User: The target is an aminotransferase class V domain-containing protein from Vanilla planifolia.

Target sequence: MERLLRNPCIQVLGNLKAKRLAILSFLVFSGDKPLHGRFVAKLLNDLFGIQARGGCACAGPYGHRLLGVEESLSLHIRSLIEKGYNGLKPGWTRVSFAYYLTKEEFAFILDAIEFIASYGHRFLSLYHLDWMTGDWTINRRALGHHLLRKESLVWLKDGHRKKKSHYWFGSYMKDAQRIARSLPEHPQPVCIPDGVDPNLVLFKI

Starting antibody Fv: VH: QVQLQQPGAEVVKPGASVRLSCKASGYTFIFFYTNWVKQRPGQGLEWIGNILALIGEINHNEKFKSKATLTADTSSSTAYMQLSSLTSDDSAVYYCARGFNSAGAFDYWGQGTTLTVSS VL: DVQMTQSPASLSVSVGETVTITCRASENVEGLVAWYQQKQGKSPQLLVYANDKLAAGVPSRFSGSGSGTQYSLKINSLQSEDFGSYYCQHYYENPWTFGSGTKLEIK

A model of the two together, with the target as the first chain:
């Protein structure tokens, strides 16, 4: 827990720590913008087999009650979401820690989050955002371009990953690092749909 | 280019309330904690509390929980602190500061508002 | 509450000297310590976070160190622009607290 608090690219939310939380909610920054919360969740799943979910601020009970957020942010972003742009929902990532989690599994989850903090932005070139659903999918054609070393990406090729195997932790991390090294430090042209004001895109693309 | 803009001074009477403002620019306001810090003349710094618009989170130093009310307006990227039942002990410089990762280390500060509580 | 005991309260030193300022936390704060510089009439500026990490733009003559309850800020080869007040801060648990400050003056 304190380990993540030392990382300048990770913002832990709900900083009520005196005791261990069963749920970790966080943002990962790349420069001045966070990575999309569902993108981070997707990377945790795809690279490391870690179950994670994206959160949403637009409809949260805290958001509308405390900040008047329903007045202005809700109007502009809500208008676009009502037109079908669900990918614009501002959000975060959360990971649940089961009570039976070993020290090794816990450490691996932290290692994975820190990997994404360091290298997650590079993976944007391998993924496609569906601006209407908010879903991130791996671009298999782009993945094929980077699959010059078949054995390093064998688990990504299925679109599935063997779940929850701590004896695979070293292999998963090694594969993720190999892929990251093959990706540009500063990807990508990303087209924002014509109907979306670029100033309303609050996440890194 | 990250900036936190605060009014320079406020003068108010004992027993009144005041609302101090902190306008953020150069970054996406909802993703960062905005902290409030009190400094009395010739004295140290006291953390009052913070607010994070993204999830509607507010944290207070218990010492200030009844004194200070923290709010934010995301449309104007402005955080507010209302101080109630003012006394001469509330005369101080009040800073807002951006929290970086978990809001604990404050990487950008406003210039401060000097509050004078005077009859 | 975690208390930060900062020492010394003031120092009178010459340009070019090396200065060390210390903070003792009343309990282990796990390296979640920041250091700030405040020049007279100005807002504080972050120097060090997470015990030993320099904030952007801070000269390498500044360094933080420590662990557990003991933390230090070191300024090597003091420059004329380094005079002012220095504060430590923990951000381990609510409430976050600051040291009482160290005033660094020209001899």
């Amino acid at each position: 827990m304190e380990r993540l608090l030392r990382n300048p690219c990770i913002q832990v939310l709900g900083n009520l720590k005196a005791k261990r939380l069963a749920i970790l909610s966080f943002l990962v920054f790349s420069g001045d913008k966070p990575l999309h919360g569902r993108f981070v969740a997707k990377l945790l799943n795809d690279l490391f087999g870690i179950q994670a979910r994206g959160g949403c601020a637009c409809a949260g009970p805290y958001g509308h009650r405390l900040l008047g957020v329903e007045e202005s942010l809700s109007l502009h972003i809500r208008s676009l979401i009502e037109k079908g742009y669900n990918g614009l929902k501002p959000g975060w990532t959360r990971v649940s820690f089961a009570y039976y989690l070993t020290k090794e599994e816990f450490a691996f989850i932290l290692d994975a989050i820190e990997f994404i903090a360091s290298y997650g932005h590079r993976f944007l070139s391998l993924y496609h955002l569906d601006w209407m659903t908010g879903d991130w999918t791996i671009n298999r054609r782009a993945l094929g371009h980077h699959l010059l070393r078949k054995e390093s990406l064998v688990w990504l090729k299925d679109g599935h990953r063997k779940k929850k195997s701590h004896y695979w932790f070293g292999s998963y991390m090694k594969d993720a690092q190999r892929i990251a090294r093959s990706l540009p430090e500063h990807p990508q042209p990303v087209c924002i749909p014509d109907g979306v004001d670029p100033n309303l895109v609050l996440f890194k693309i | 280019q990250v900036q936190l803009q605060q009014p320079g001074a406020e003068v108010v009477k004992p027993g009144a309330s005041v609302r101090l403002s902190c306008k953020a620019s150069g970054y996406t306001f909802i993703f960062f904690y905005t902290n409030w810090v009190k400094q009395r003349p010739g004295q140290g710094l006291e953390w009052i509390g913070n607010i994070l618009a993204l999830i509607g989170e507010i944290n207070h130093n218990e010492k200030f929980k009844s004194k200070a009310t923290l709010t934010a307006d995301t449309s104007s990227s402005t955080a507010y602190m209302q101080l109630s039942s003012l006394t001469s002990d509330d005369s101080a410089v009040y800073y807002c500061a951006r929290g970086f990762n978990s809001a604990g280390a404050f990487d950008y500060w406003g210039q401060g508002t000097t509050l004078t509580v005077s009859s | 509450d975690v208390q930060m005991t900062q020492s010394p309260a003031s120092l009178s030193v010459s340009v070019g000297e090396t200065v060390t300022i210390t903070c003792r936390a009343s309990e282990n704060v796990e390296g979640l310590v920041a250091w700030y510089q405040q020049k007279q009439g100005k807002s504080p500026q972050l120097l060090v976070y997470a015990n030993d990490k320099l904030a952007a733009g801070v000269p390498s003559r500044f360094s933080g160190s420590g662990s557990g309850t003991q933390y230090s800020l070191k300024i090597n080869s003091l420059q004329s622009e380094d005079f002012g007040s220095y504060y430590c801060q923990h951000y381990y648990e609510n409430p976050w607290t600051f040291g009482s400050g160290t005033k660094l003056e020209i001899k």

Expert: All structures and binding effects discussed here are predicted by computation, not measured in a laboratory.

User: Numbering each chain sequentially, what happens with tyrosine in place of heavy Phe31?

Expert: Predicted affinity is higher, and this becomes the parent sequence. Both residues at this CDR-H1 position rest against target Leu27, Phe29, Pro34 and Leu202, with a backbone hydrogen bond to target Gln11. Tyrosine's hydroxyl adds a hydrogen bond to the Leu202 backbone, probably anchoring a ring that already fits. Heavy Ser102 also gains contacts with target Leu5 and Gln11.

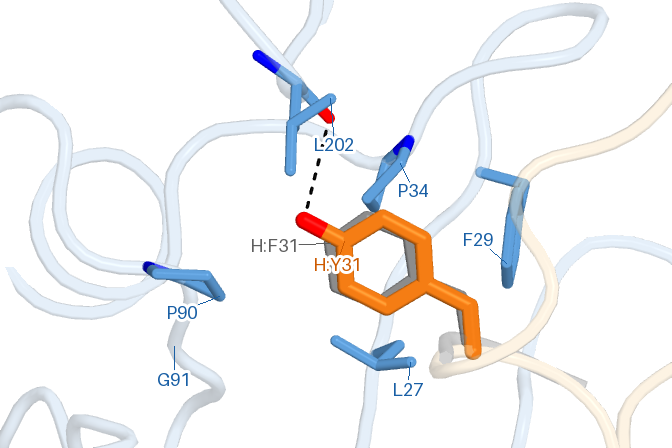
Tyrosine (orange) in place of heavy Phe31 (gray), with target residues in blue, including Leu27, Phe29, Pro34 and Leu202. These views use one predicted model apiece and draw its polar contacts as dashes; only those that persist from model to model count as bonds in the text.

User: What about leucine in place of heavy Tyr31, with proline in place of light Leu32?

Expert: Predicted binding is greatly reduced, so the parent sequence stays. No reliable pose emerges. Leucine lacks the ring and hydroxyl, while proline may distort CDR-L1 where it meets target Leu5; either could be responsible.

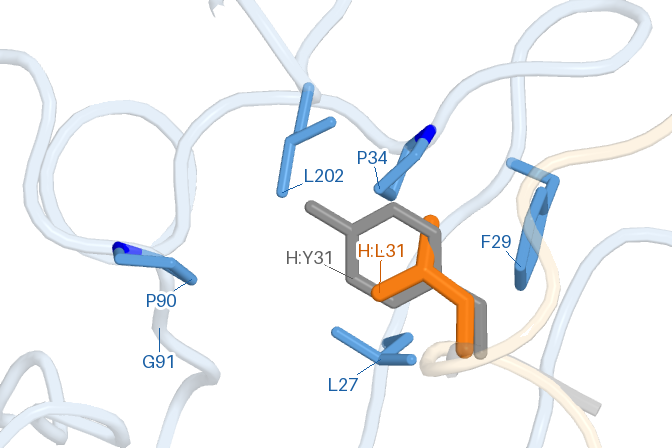
Leucine in place of heavy Tyr31, with target Leu27, Phe29, Pro34 and Leu202.

User: And tyrosine in place of heavy Leu54?

Expert: It ranks far lower and is dropped. This CDR-H2 leucine nestles against target Leu27, Pro90 and Trp92. The variant cannot be placed with confidence, but tyrosine may be too bulky or polar for that hydrophobic patch.

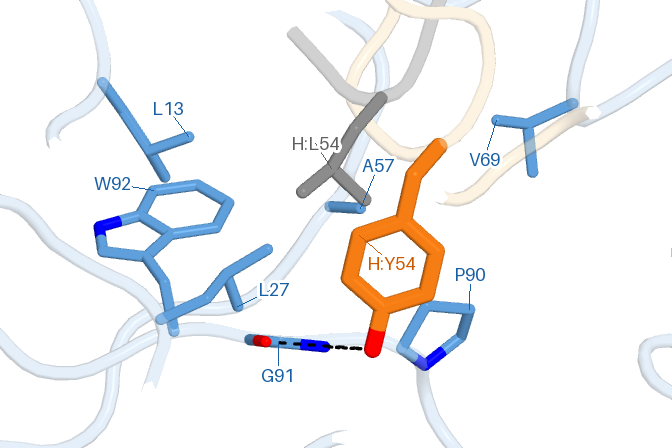
Tyrosine in place of heavy Leu54, with target Leu27, Pro90 and Trp92.

User: How does tyrosine in place of heavy Ile30 fare alongside leucine in place of heavy Ile55?

Expert: The pair is predicted to destabilize the complex severely and is not kept. In the parent sequence, Ile30 touches target Pro90, and Ile55 lies against target Leu13 and Trp92. The new shapes may fit poorly, though the pose is uncertain and the two effects cannot be separated.

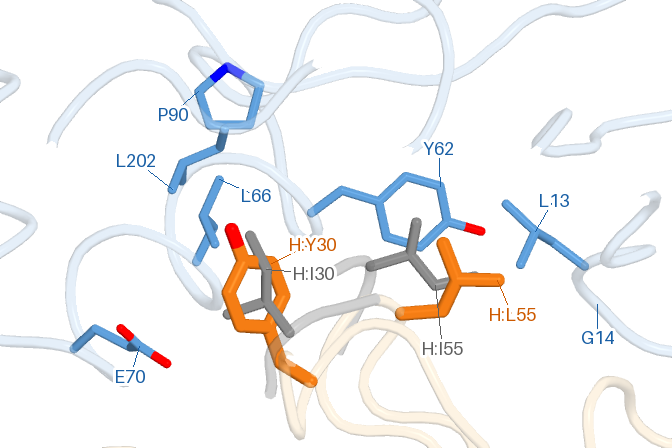
Tyrosine in place of heavy Ile30 and leucine in place of heavy Ile55, with target Leu13 and Pro90.

User: What does phenylalanine in place of heavy Ile55 do?

Expert: Predicted affinity is lower, so isoleucine stays. The ring keeps contact with target Leu13 and Trp92 and also reaches target Gly14 and Ser25. These contacts do not explain the decline; perhaps the larger side chain fits only with strain.

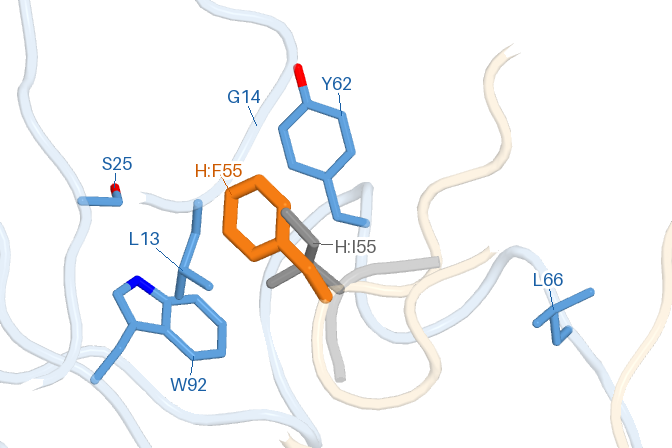
Phenylalanine in place of heavy Ile55, with target Leu13, Gly14, Ser25 and Trp92.

User: Suppose a step puts lysine in place of light Leu32 and methionine in place of light Tyr49?

Expert: Predicted binding is sharply reduced, and neither change is kept. Leu32 sits against target Leu5, whereas lysine only grazes it and target Glu2. Framework Tyr49 meets target Pro8, while methionine finds no lasting partner. Heavy Asn101 and Ser102 each lose a hydrogen bond, and heavy Asp73 approaches the similarly charged target Glu70. Together these effects plausibly outweigh new heavy-chain contacts with target Ile10 and Val69.

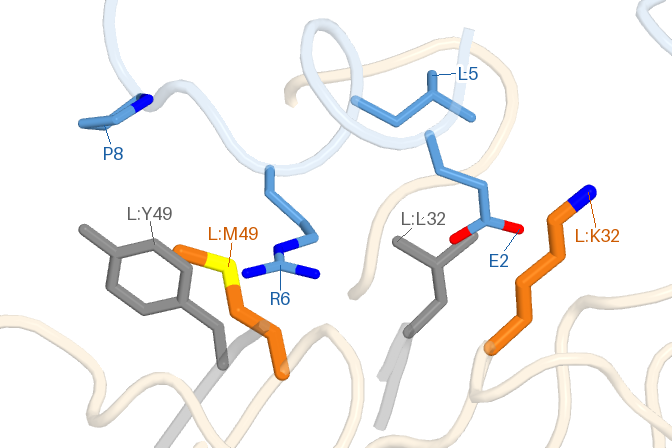
Lysine in place of light Leu32 and methionine in place of light Tyr49, with target Glu2, Leu5, Arg6 and Pro8.

User: What about methionine in place of light Tyr92?

Expert: Predicted binding is essentially unchanged, and the parent sequence stands. This CDR-L3 tyrosine only brushes target Glu2. Methionine makes fuller contact, but a nonpolar side chain probably gains little against a charged residue.

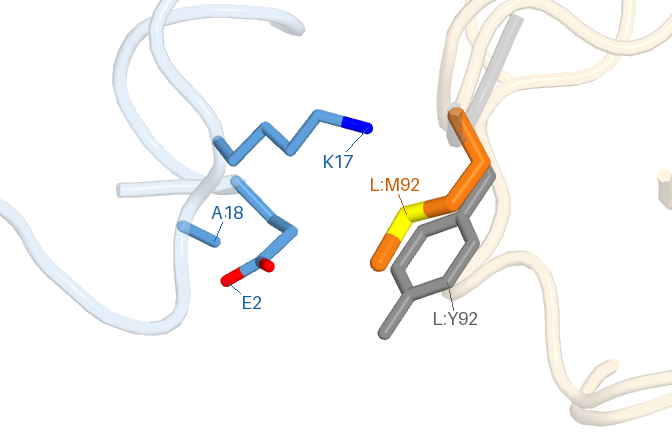
Methionine in place of light Tyr92, with target Glu2, Lys17 and Ala18.

User: And aspartate in place of heavy Tyr33?

Expert: That ranks lower and is set aside. The CDR-H1 tyrosine leans on target Gln11 and hydrogen-bonds to the backbone of target Gly14. Aspartate, apparently too short, hardly reaches Gln11 and loses that bond. Heavy Glu57 and Ser102 also lose hydrogen bonds, although heavy Leu54 gains contact with target Leu13.

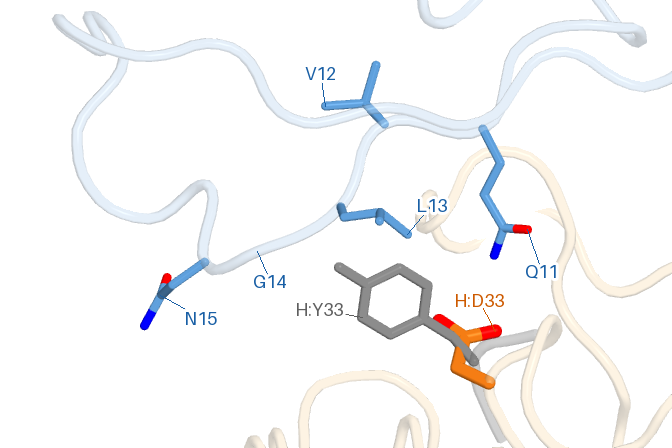
Aspartate in place of heavy Tyr33, with target Gln11 and Gly14.

User: What follows from isoleucine in place of heavy Tyr31 plus phenylalanine in place of heavy Leu54?

Expert: Predicted affinity is much lower, so both are discarded. There is no dependable pose to inspect. Isoleucine gives up the hydroxyl that bonds to target Leu202, and phenylalanine may crowd the patch around target Trp92. That would fit the earlier tyrosine result at heavy position 54, but this step isolates neither change.

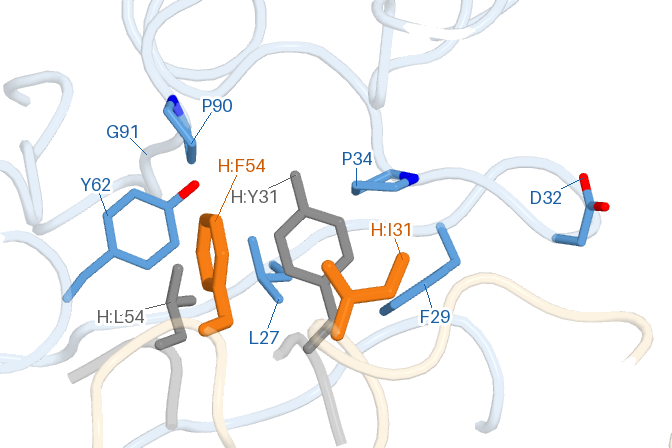
Isoleucine in place of heavy Tyr31 and phenylalanine in place of heavy Leu54, with target Leu27, Phe29, Pro34 and Pro90.

User: How about tyrosine in place of light Gly31?

Expert: It ranks about level with the parent sequence, which is retained. Glycine scarcely meets target Arg6, and tyrosine lies against it. However, neighboring light Glu30 loses its backbone hydrogen bond to that arginine, so gain and loss may cancel.

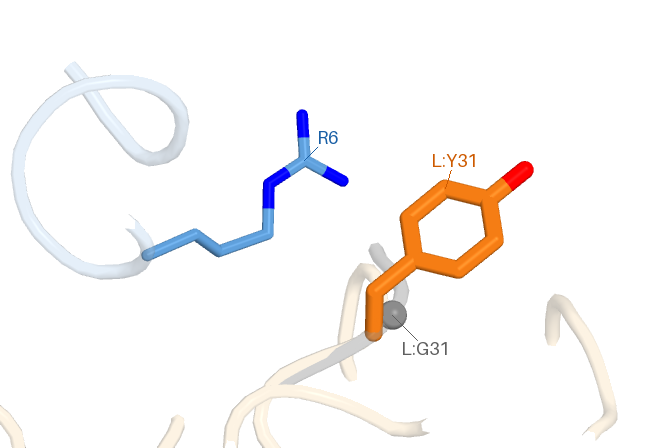
Tyrosine in place of light Gly31, with target Arg6.

User: What happens with lysine in place of heavy Leu52 and aspartate in place of light Tyr49?

Expert: They are predicted to destabilize the complex greatly and are not carried forward. Leu52 lightly touches target Leu13, and Tyr49 rests on target Pro8. Putting charges beside these nonpolar residues may be costly, though no trustworthy pose shows how.

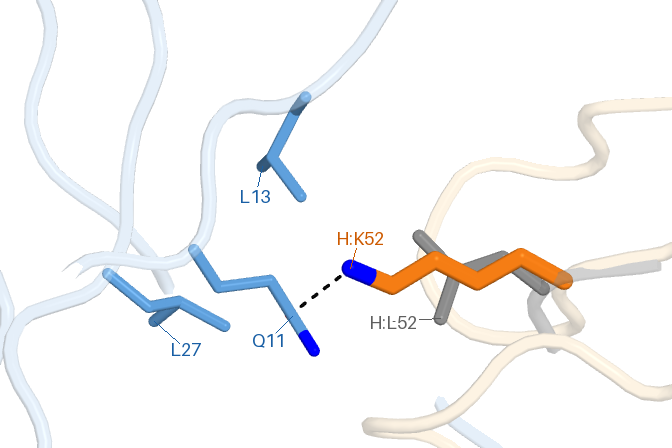
Lysine in place of heavy Leu52, with target Gln11, Leu13 and Leu27.

User: And glutamate in place of light Tyr91?

Expert: Predicted affinity is about the same, so tyrosine remains. Its faint contact with target Leu5 disappears, and the pose shifts. Heavy Thr74 and Ser102 gain hydrogen bonds to the target backbone at Ser72 and Val12, while heavy Asn101 loses one at target Asn7. These and other exchanges seem to balance.

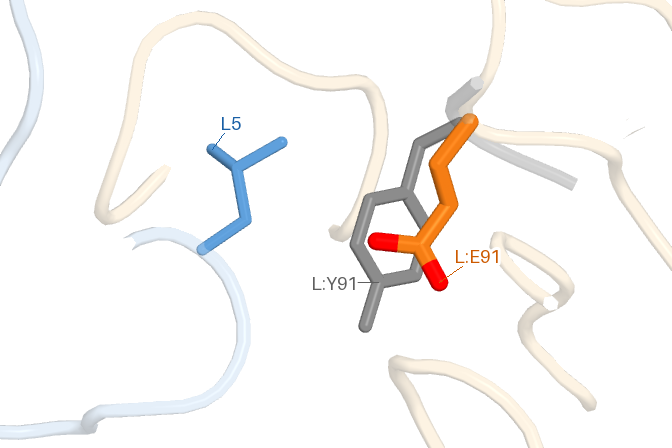
Glutamate in place of light Tyr91, with target Leu5.

User: What about leucine in place of heavy Ala53, with arginine in place of light Lys53?

Expert: Predicted binding is improved, making this the new parent sequence. The alanine skims target Leu66, and leucine merely skims target Leu67. Both lysine and arginine lie against target Arg6, with arginine bringing like charges close, so the local contacts offer no clear explanation.

The benefit may arise elsewhere. Heavy Thr74 gains contact with target Leu73, and heavy Asn101 gains packing against target Leu5 and a hydrogen bond to the backbone of target Ile10. Meanwhile heavy Glu57, heavy Ser102 and light Glu30 lose contacts. Neither change can take the credit alone.

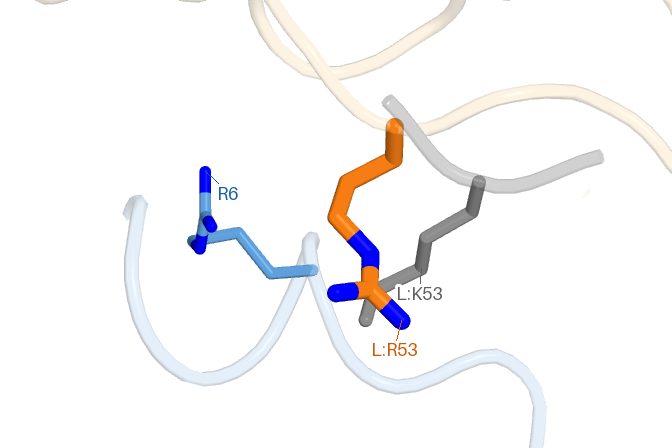
Arginine in place of light Lys53, with target Arg6.

User: What does tryptophan in place of heavy Leu52 do?

Expert: It ranks far lower, and leucine stays. In the current parent sequence, Leu52 sits against target Leu13. The much larger indole probably lacks room, although the variant's pose is too uncertain to show this.

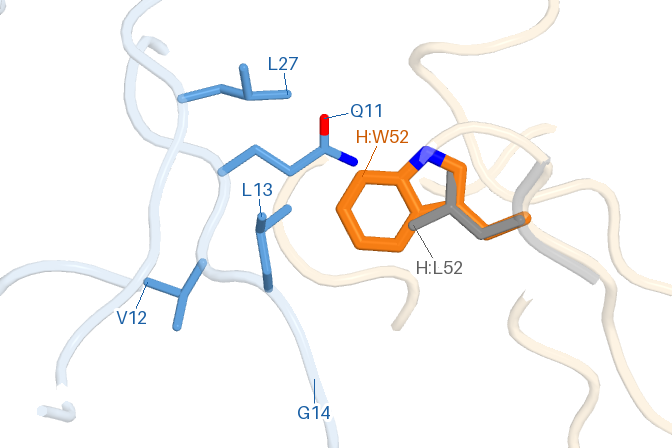
Tryptophan in place of heavy Leu52, with target Gln11, Leu13 and Leu27.

User: Which design ranks highest overall?

Expert: The one with tyrosine in place of heavy Phe31, leucine in place of heavy Ala53 and arginine in place of light Lys53. It ranks far higher than the start, with moderate confidence in its predicted interface.

Final sequence: VH: QVQLQQPGAEVVKPGASVRLSCKASGYTFIYFYTNWVKQRPGQGLEWIGNILLLIGEINHNEKFKSKATLTADTSSSTAYMQLSSLTSDDSAVYYCARGFNSAGAFDYWGQGTTLTVSS VL: DVQMTQSPASLSVSVGETVTITCRASENVEGLVAWYQQKQGKSPQLLVYANDRLAAGVPSRFSGSGSGTQYSLKINSLQSEDFGSYYCQHYYENPWTFGSGTKLEIK

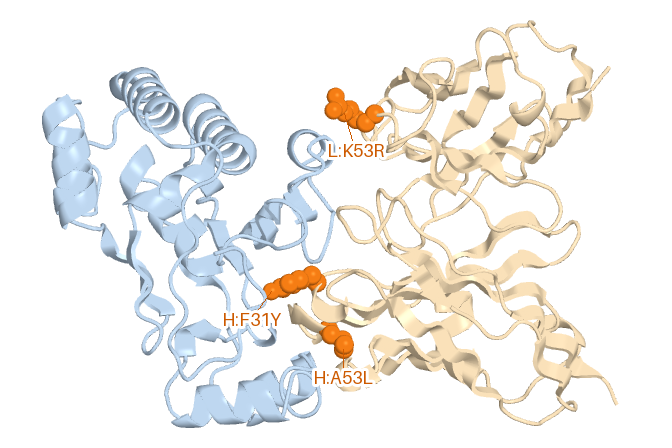
The whole final complex, with the target pale blue, the binder pale orange and side chains that differ from the start as orange spheres.

User: What does this target want from a binder?

Expert: The predictions favor tyrosine at heavy position 31, covering target Leu27, Phe29, Pro34 and Leu202 while bonding to the Leu202 backbone. They also favor tyrosine over aspartate at heavy 33, where it reaches target Gly14. Aliphatic side chains suit the surface formed by target Leu13, Leu27, Pro90 and Trp92: heavy Leu52, Leu54 and Ile55, and possibly Ile30. Heavy Asn101 hydrogen-bonds along the target backbone, though no step tests it.

In the light chain, Leu32 meets target Glu2 and Leu5, while Tyr49, Ala50 and Arg53 gather around target Arg6, which forms a salt bridge with light Asp52. Support for keeping light Leu32 and Tyr49, and for heavy Leu53 with light Arg53, comes only from paired changes. The changes tried at light 31, 91 and 92 make little difference.

The predictions disfavor aromatic rings at heavy 52, 54 and 55. Less certainly, they also argue against removing the ring at heavy 31 or placing charges against the target's nonpolar residues.